User: A valine on one strand of my target, a DUF211 domain-containing protein from the TACK group, lies beneath a designed nanobody.

Target: MVEVSKISIRRLVLDTLKPREASLIELTKALCEVPGIDEVDTVVTEVDARTETVKVTIRGPDIDYEAAVKIINDHGTVIRSVDEVNVYKTSKPK

Starting nanobody: DVQLVESGGGLVQPGGSLRLSCAASESTVSNQNWAWYRQGPGEQRELVAVIFTDDRTYYADSVKGRFTISRDNAKNMVYLLMSNLRPEDTAVYYCNRGFLFPWGQGTQVTVSS

Here is the predicted structure of the unmutated complex.
């Protein structure tokens, strides 16, 4: 009998830098469309002349980190750090 | 596995120039976004520059006007041309696909008189 377990990311908190002209709303919507993401919360924490620091919180049952990063980059935004990661393990066989 | 090899660092006087290079052995440079990050002594890692697949670029305020990120698709290389270097630019420099694992070893840049 084969025991299969999977470790999945349930929550990510990212510190990001966004140009002021890039749409916060469009970024947030695009992230939420990624399979495995159920909820995205974006908060502007600092503002300067050309950029905004945005805290991005991503929640879902199986977050694809690489897909999320691609969406962020495609919307002119860059990650400065990964500030929080929450993972969980399921023992359900497929 | 993607291997990231940064090179081109060294010791340079203030006002000098260096060109950093990044080779990615299992990734096509033209298909991905690329960034340079740096970490100075006792400092947190900071984003320096980004080049996107459509060649738009982005620079941290601390380096804007002095640094230029570029890529050479024929050689599959990413570069950071650093001009008018200051002591504050002293750091280990890393290239990355926009904060994705793995990280390379980095290349040391030291600016001192």
């Amino acid at each position: 009998m084969v025991e299969v377990s999977k470790i999945s990311i349930r929550r990510l908190v990212l510190d990001t830098l966004k140009p002021r002209e890039a749409s916060l709303i469009e970024l947030t919507k695009a992230l939420c469309e990624v399979p495995g993401i159920d909820e995205v919360d974006t908060v502007v924490t600092e503002v300067d002349a050309r950029t905004e620091t945005v805290k991005v919180t991503i929640r879902g049952p199986d977050i694809d980190y690489e897909a999320a990063v691609k969406i962020i980059n495609d919307h002119g935004t860059v990650i400065r750090s990964v500030d929080e990661v929450n993972v969980y393990k399921t023992s359900k066989p497929k | 596995d993607v291997q990231l090899v940064e090179s081109g660092g060294g010791l340079v006087q203030p006002g000098g120039s260096l060109r950093l290079s990044c080779a990615a052995s299992e990734s096509t440079v033209s298909n991905q976004n690329w960034a340079w990050y740096r970490q100075g002594p006792g400092e947190q890692r900071e984003l320096v520059a980004v080049i996107f697949t459509d060649d738009r670029t982005y620079y941290a305020d601390s380096v804007k006007g002095r640094f230029t990120i570029s890529r050479d698709n024929a050689k599959n290389m990413v570069y950071l041309l650093m001009s008018n270097l200051r002591p504050e630019d002293t750091a280990v420099y890393y290239c990355n696909r926009g904060f994705l694992f793995p990280w390379g070893q980095g290349t040391q840049v030291t600016v001192s008189s």

How do they meet?

Reply: That valine, V78, touches the nanobody's L47 and V50, while CDR3 reaches the target's Y65 helix and I79–V82 strand. Numbering is sequential along each chain. All structures and binding changes here are computed, not measured. Each design is compared with the baseline, the best so far.

User: Does V50→F + G98→M in the nanobody impair binding?

Reply: Yes, predicted binding is impaired. F50 keeps valine's contact with target V78, and M98 presses against target V69, N73, V78 and I79. The added contact doesn't explain the loss.

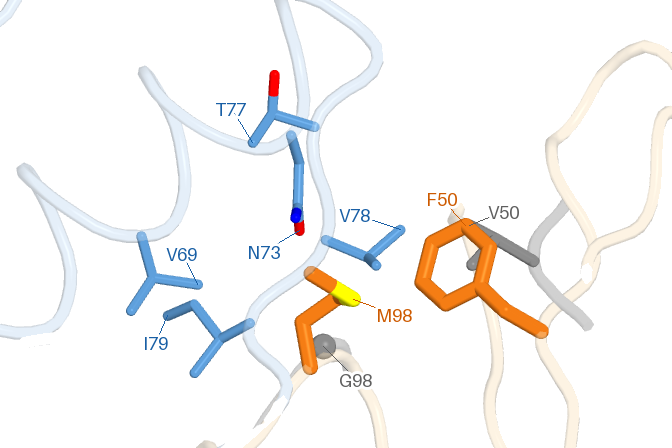
V50→F + G98→M near target N73 and V78, with old side chains gray, new ones orange and target residues blue. Dashes in these pictures mark polar contacts in a single prediction; a bond that most other predictions lack is treated as absent in the text.

User: I'm planning F52→D + F99→D. What happens?

Reply: Predicted binding falls sharply, with no reliable pose. F52 lay against target N73 and G76, and F99 along target I79–V82. Short, charged aspartates probably cannot replace that aromatic surface.

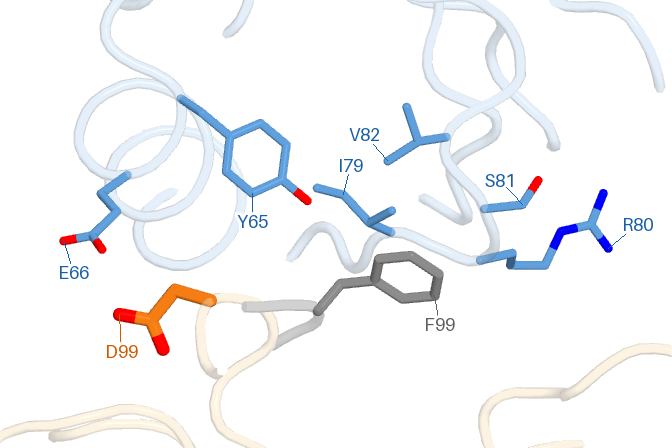
F99→D overlaid on the baseline pose, near target Y65 and I79–V82.

User: Indicate whether Y58→W + F101→P raises, lowers or preserves binding.

Reply: It raises predicted binding, and both join the baseline. W58 keeps target L17 and T51, trading P19 for R80. In CDR3, P101 meets target Y65, where phenylalanine had no steady partner. Either could be responsible.

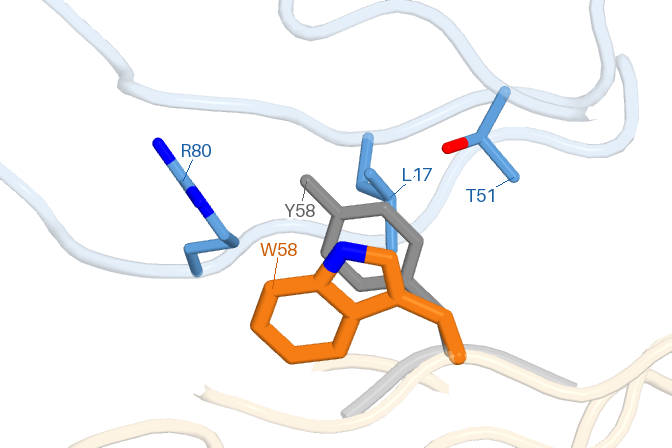
Y58→W near target L17, T51 and R80, with the old binder overlaid on the new pose.

User: Will R97→K + G98→L engage the target more strongly?

Reply: No, far less strongly in the prediction. K97, like arginine, only grazes target N73. L98 touches N73 but loses glycine's backbone hydrogen bond to it, perhaps because bulk distorts the loop.

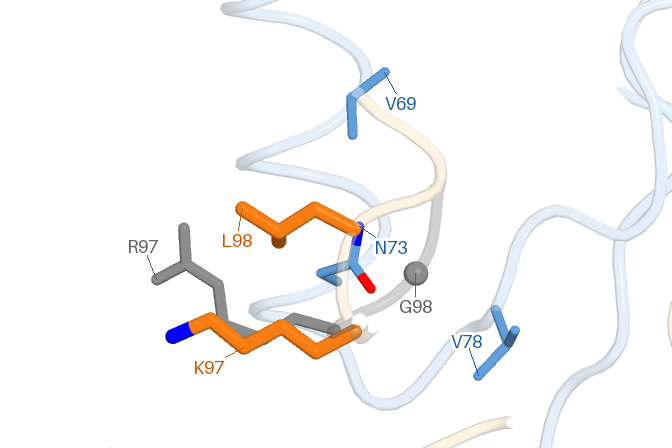
R97→K + G98→L near target V69, N73 and V78.

User: Is binding diminished with R56→S + G98→S?

Reply: No, predicted binding is about level, so the baseline stands. S56 forfeits a salt bridge to target E21 and a hydrogen bond to target R50, but escapes R50's like charge. Small S98 hydrogen-bonds to target N73 and the I79 backbone, possibly compensating.

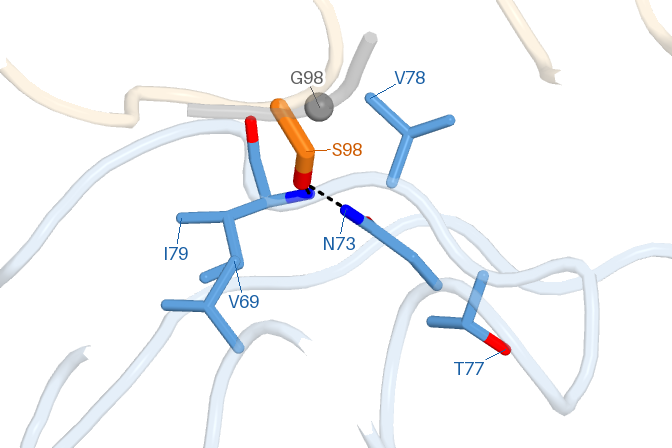
G98→S near target N73, V78 and I79.

User: Tell me if N33→L + W58→Y compromises binding.

Reply: It doesn't; predicted binding strengthens, and both are kept. In CDR1, L33 gives up a hydrogen bond to the target's G76 backbone and rests against N73 and V78, a plausible home for a nonpolar side chain. The restored Y58 retains only target T51.

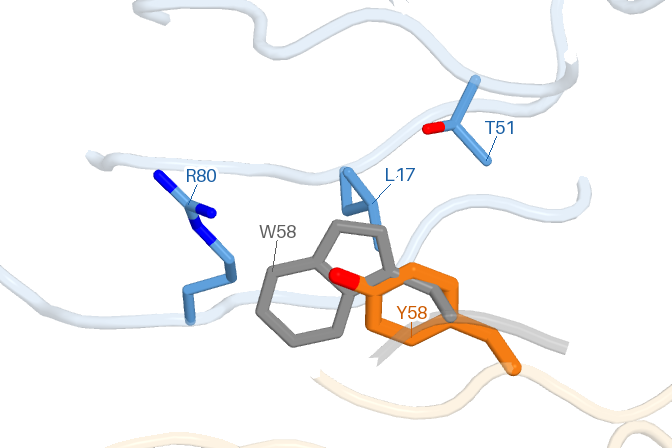
W58→Y near target L17, T51 and R80.

User: Does V50→Y + F99→Y impair binding?

Reply: No, predicted binding improves, making this the baseline. Y50 still covers target V78, now reaches L17, and hydrogen-bonds to the L17 and G76 backbones. Y99 keeps phenylalanine's contacts, while the nanobody's Y58 gains a hydrogen bond to target E21. Position 50 changes more visibly, but neither replacement is tested alone.

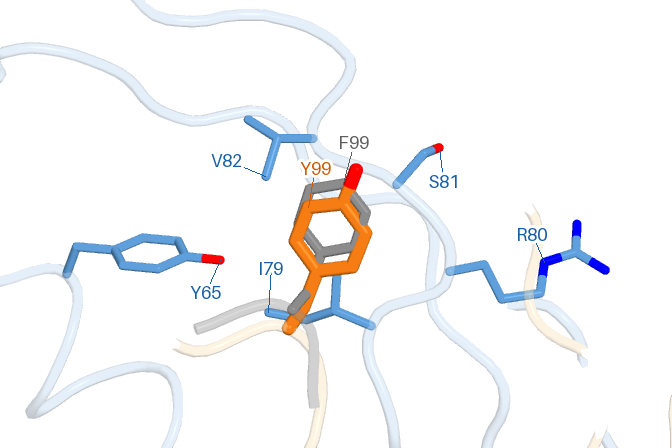
F99→Y near target Y65 and I79–V82.

User: What happens with F52→Y + Y99→V?

Reply: Predicted binding drops steeply. Y52 swaps packing against target D74 for a hydrogen bond to its backbone. V99 keeps target Y65 and I79 but loses R80, S81 and V82, suggesting valine is too short to span the strand.

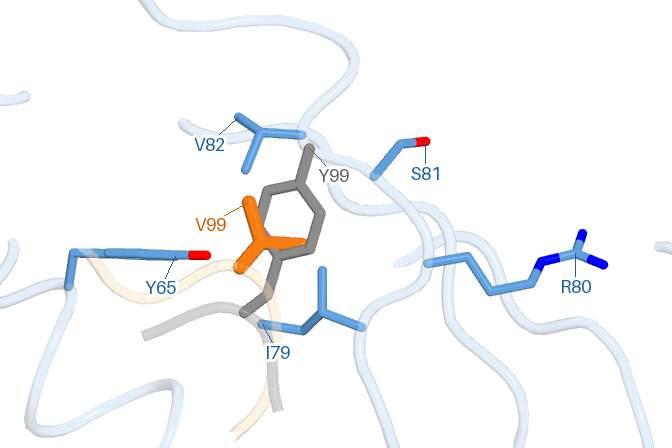
Y99→V near target Y65 and I79–V82.

User: Does F52→I + G98→D raise, lower or preserve binding?

Reply: It greatly lowers predicted binding, leaving no dependable pose. The ring against target D74 and G76 is gone, and a charge lands near nonpolar target V69, V78 and I79, where burial is probably costly.

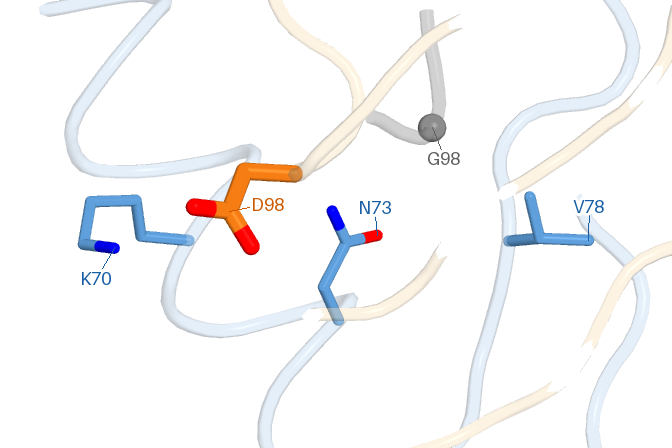
G98→D overlaid on the baseline pose, near target K70, N73 and V78.

User: Will Y50→S + F52→L bind more strongly?

Reply: No, about as strongly by prediction, and the baseline stays. S50 loses both hydrogen bonds and only brushes target V78; L52 keeps target G76 but loses D74. The nanobody's P101 regains target Y65, yet the contacts hardly explain such tolerance.

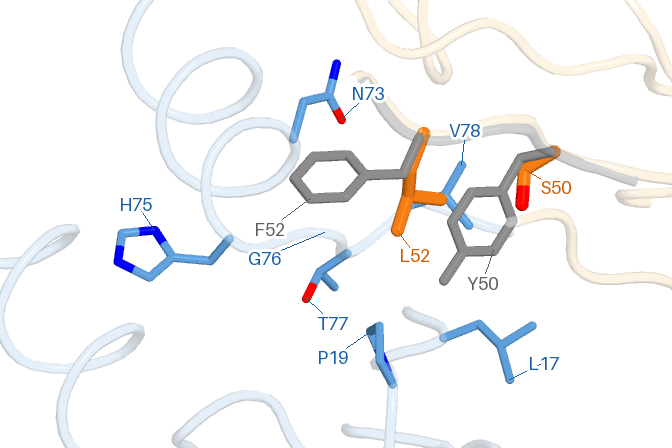
Y50→S + F52→L near target L17, G76 and V78.

User: Is binding diminished with Y58→N + L100→V?

Reply: Yes, the predicted loss is large. N58 abandons target P19, T51 and E21, and V100 holds target E66 and V69 but misses Y65. Both shorter side chains seem to leave surface uncovered, and the nanobody's Y50 loses its hydrogen bonds too.

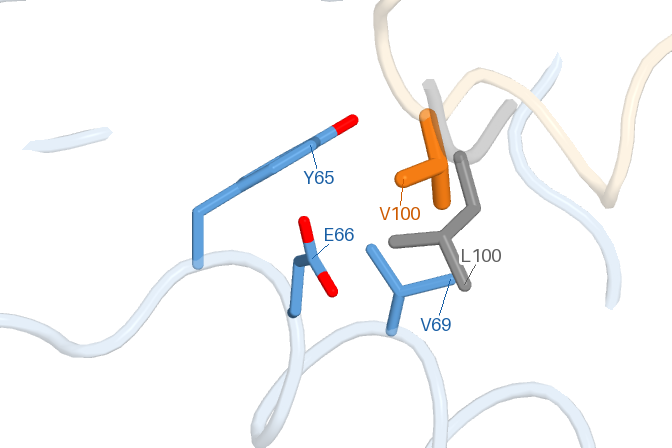
L100→V near target Y65, E66 and V69.

User: Tell me if R56→G + Y58→H compromises binding.

Reply: Yes, predicted binding is severely compromised. H58 retains target P19 and T51, but both R56's salt bridge and Y58's hydrogen bond to target E21 vanish. Losing the two together may be what matters.

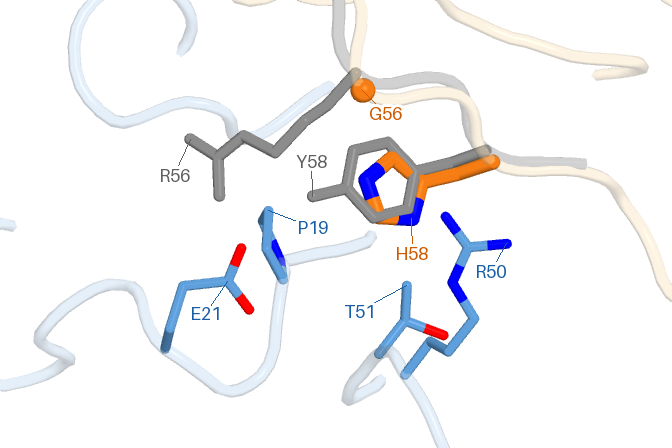
R56→G + Y58→H near target P19, E21, R50 and T51.

User: Does L33→I + Y58→V impair binding?

Reply: Yes, heavily in the model. I33 keeps target N73 but loses V78, hinting that shape matters as well as hydrophobicity. V58 touches target L17 and T51, losing P19, R50 and the hydrogen bond to E21.

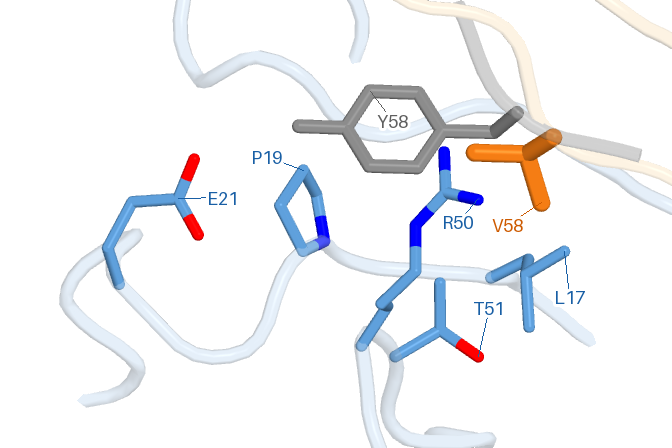
Y58→V near target L17, P19, E21 and T51.

User: I'm planning L33→N + Y99→F. What happens?

Reply: Predicted binding decreases greatly. N33 loses target V78 and scarcely reaches N73, F99 loses target R80, and the nanobody's Y50 drops its bonds to the target backbone. Both residues served in earlier baselines, so their effect apparently depends on their neighbors.

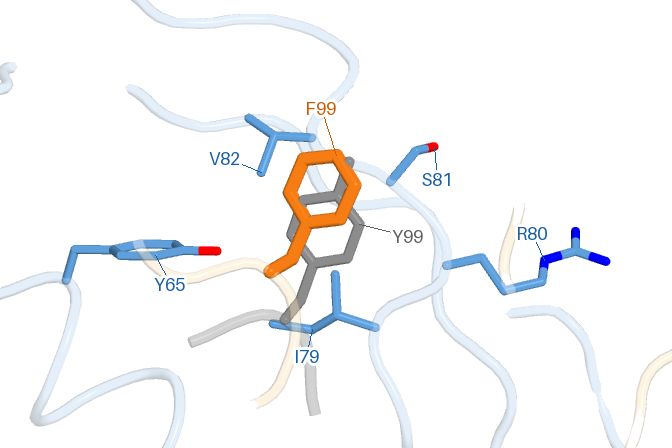
Y99→F near target Y65 and I79–V82.

User: Indicate whether L33→K + Y58→F raises, lowers or preserves binding.

Reply: It lowers predicted binding drastically, and no convincing pose emerges. Lysine brings charge to where leucine covered target V78, and phenylalanine lacks the hydroxyl that bonded to target E21. Either might hurt.

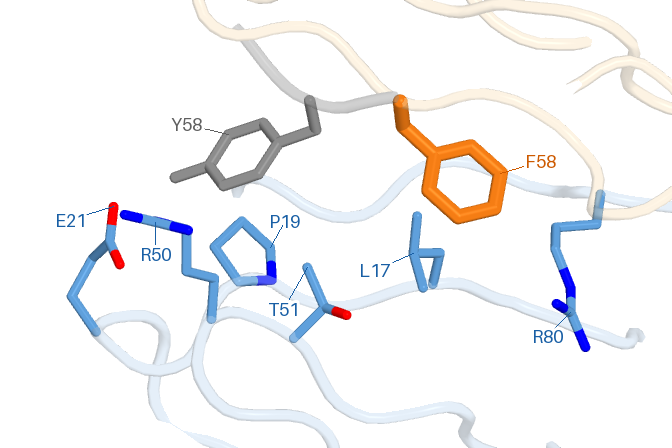
Y58→F near target P19, E21, R50 and T51.

User: Will Y50→Q + G98→E engage more strongly?

Reply: No, far less strongly, with the predicted pose uncertain. Glutamine removes the ring from target L17 and V78. Since serine was tolerated at 50, glutamate beside target V69 and I79 is the likelier culprit.

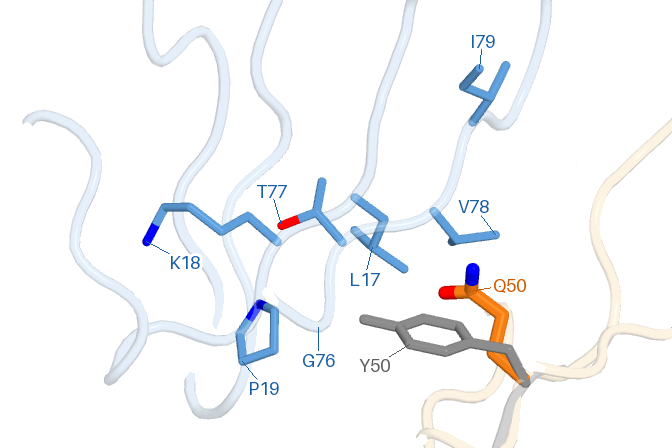
Y50→Q overlaid on the baseline pose, near target L17, G76 and V78.

User: Is binding diminished with R97→Q + G98→I?

Reply: Yes, predicted binding is greatly diminished, without a trustworthy pose. R97's backbone had bonded to target N73, which glutamine could also do in principle. That points tentatively to branched I98 crowding the space glycine left.

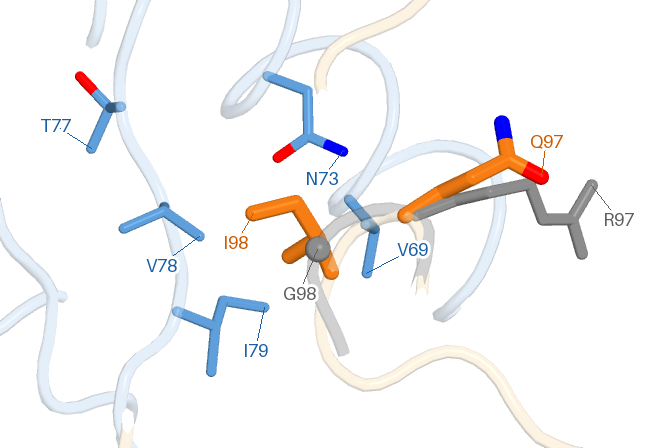
R97→Q + G98→I overlaid on the baseline pose, near target V69, N73 and V78.

User: Tell me if L33→D + R56→N compromises binding.

Reply: Yes, markedly in the prediction. D33 loses target N73 and V78, and N56 loses the salt bridge to target E21. The pose shifts, breaking the nanobody's Y37 bond to the target's I79 backbone. Aspartate probably suits the nonpolar patch poorly.

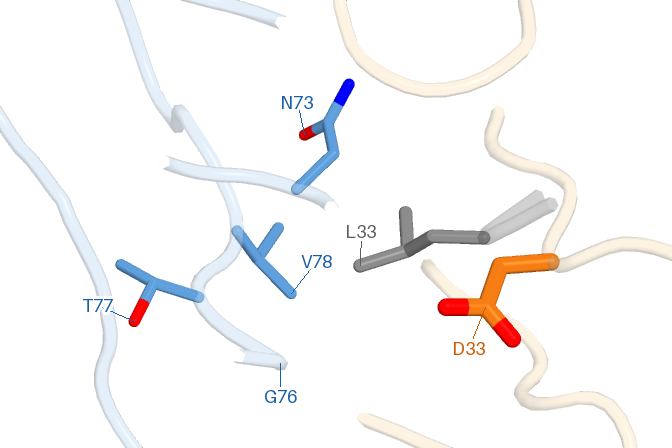
L33→D near target N73, G76 and V78.

User: Does L33→Q + Y50→L impair binding?

Reply: Yes, predicted binding is impaired. Q33 keeps target V78 and hydrogen-bonds to the N73 backbone. L50 also keeps V78 but loses L17 and both hydrogen bonds, while the nanobody's F52 leaves target D74 and G76. The new bond seemingly cannot make up for that.

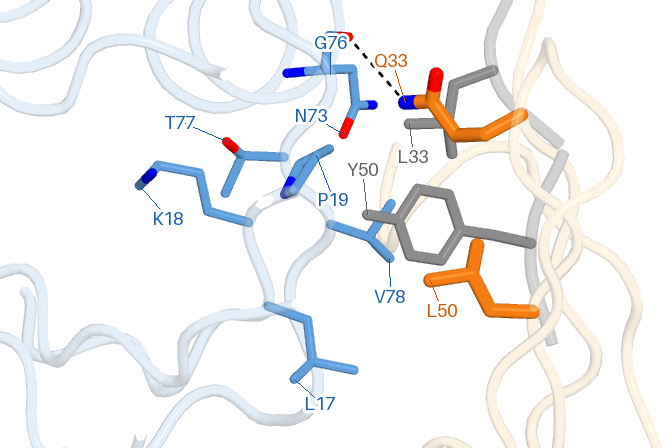
L33→Q + Y50→L near target L17, N73, G76 and V78.

User: Which design comes out best?

Reply: The one carrying N33→L + V50→Y + F99→Y + F101→P, with tyrosine back at 58. Its interface is confidently modelled, and its predicted binding is far better than the start's.

Final nanobody: DVQLVESGGGLVQPGGSLRLSCAASESTVSNQLWAWYRQGPGEQRELVAYIFTDDRTYYADSVKGRFTISRDNAKNMVYLLMSNLRPEDTAVYYCNRGYLPPWGQGTQVTVSS

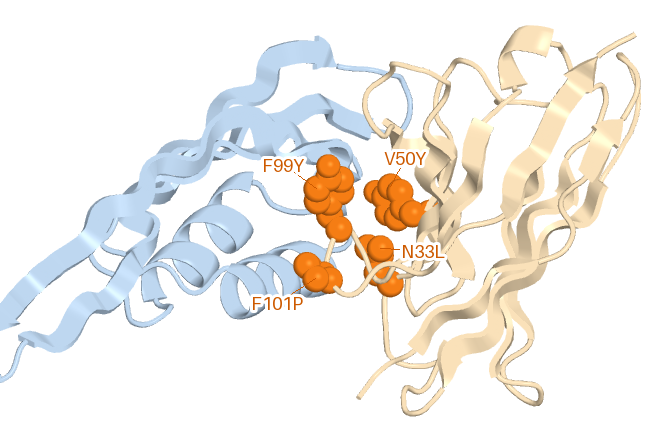
The final complex, target pale blue and binder pale orange, with side chains that differ from the start as orange spheres.

User: What does this target want from a binder?

Reply: The predictions favor nonpolar cover for target V78, supplied by the nanobody's L33, L47 and Y50, with Y37 bonding to the target's I79 backbone. They favor an aromatic at 99 along target I79–V82, and leucine at 100 against the Y65 helix. Around target P19 and E21, they favor a large aromatic at 58, currently a hydrogen-bonding tyrosine, beside R56's salt bridge. Positions 50 and 52 have some latitude, since serine and leucine are tolerated together.

They favor keeping 98 small, as glycine or serine, and avoiding charge at 33 or 98 and short side chains at 58 or 99. Because replacements come in pairs, each single-position preference remains an inference.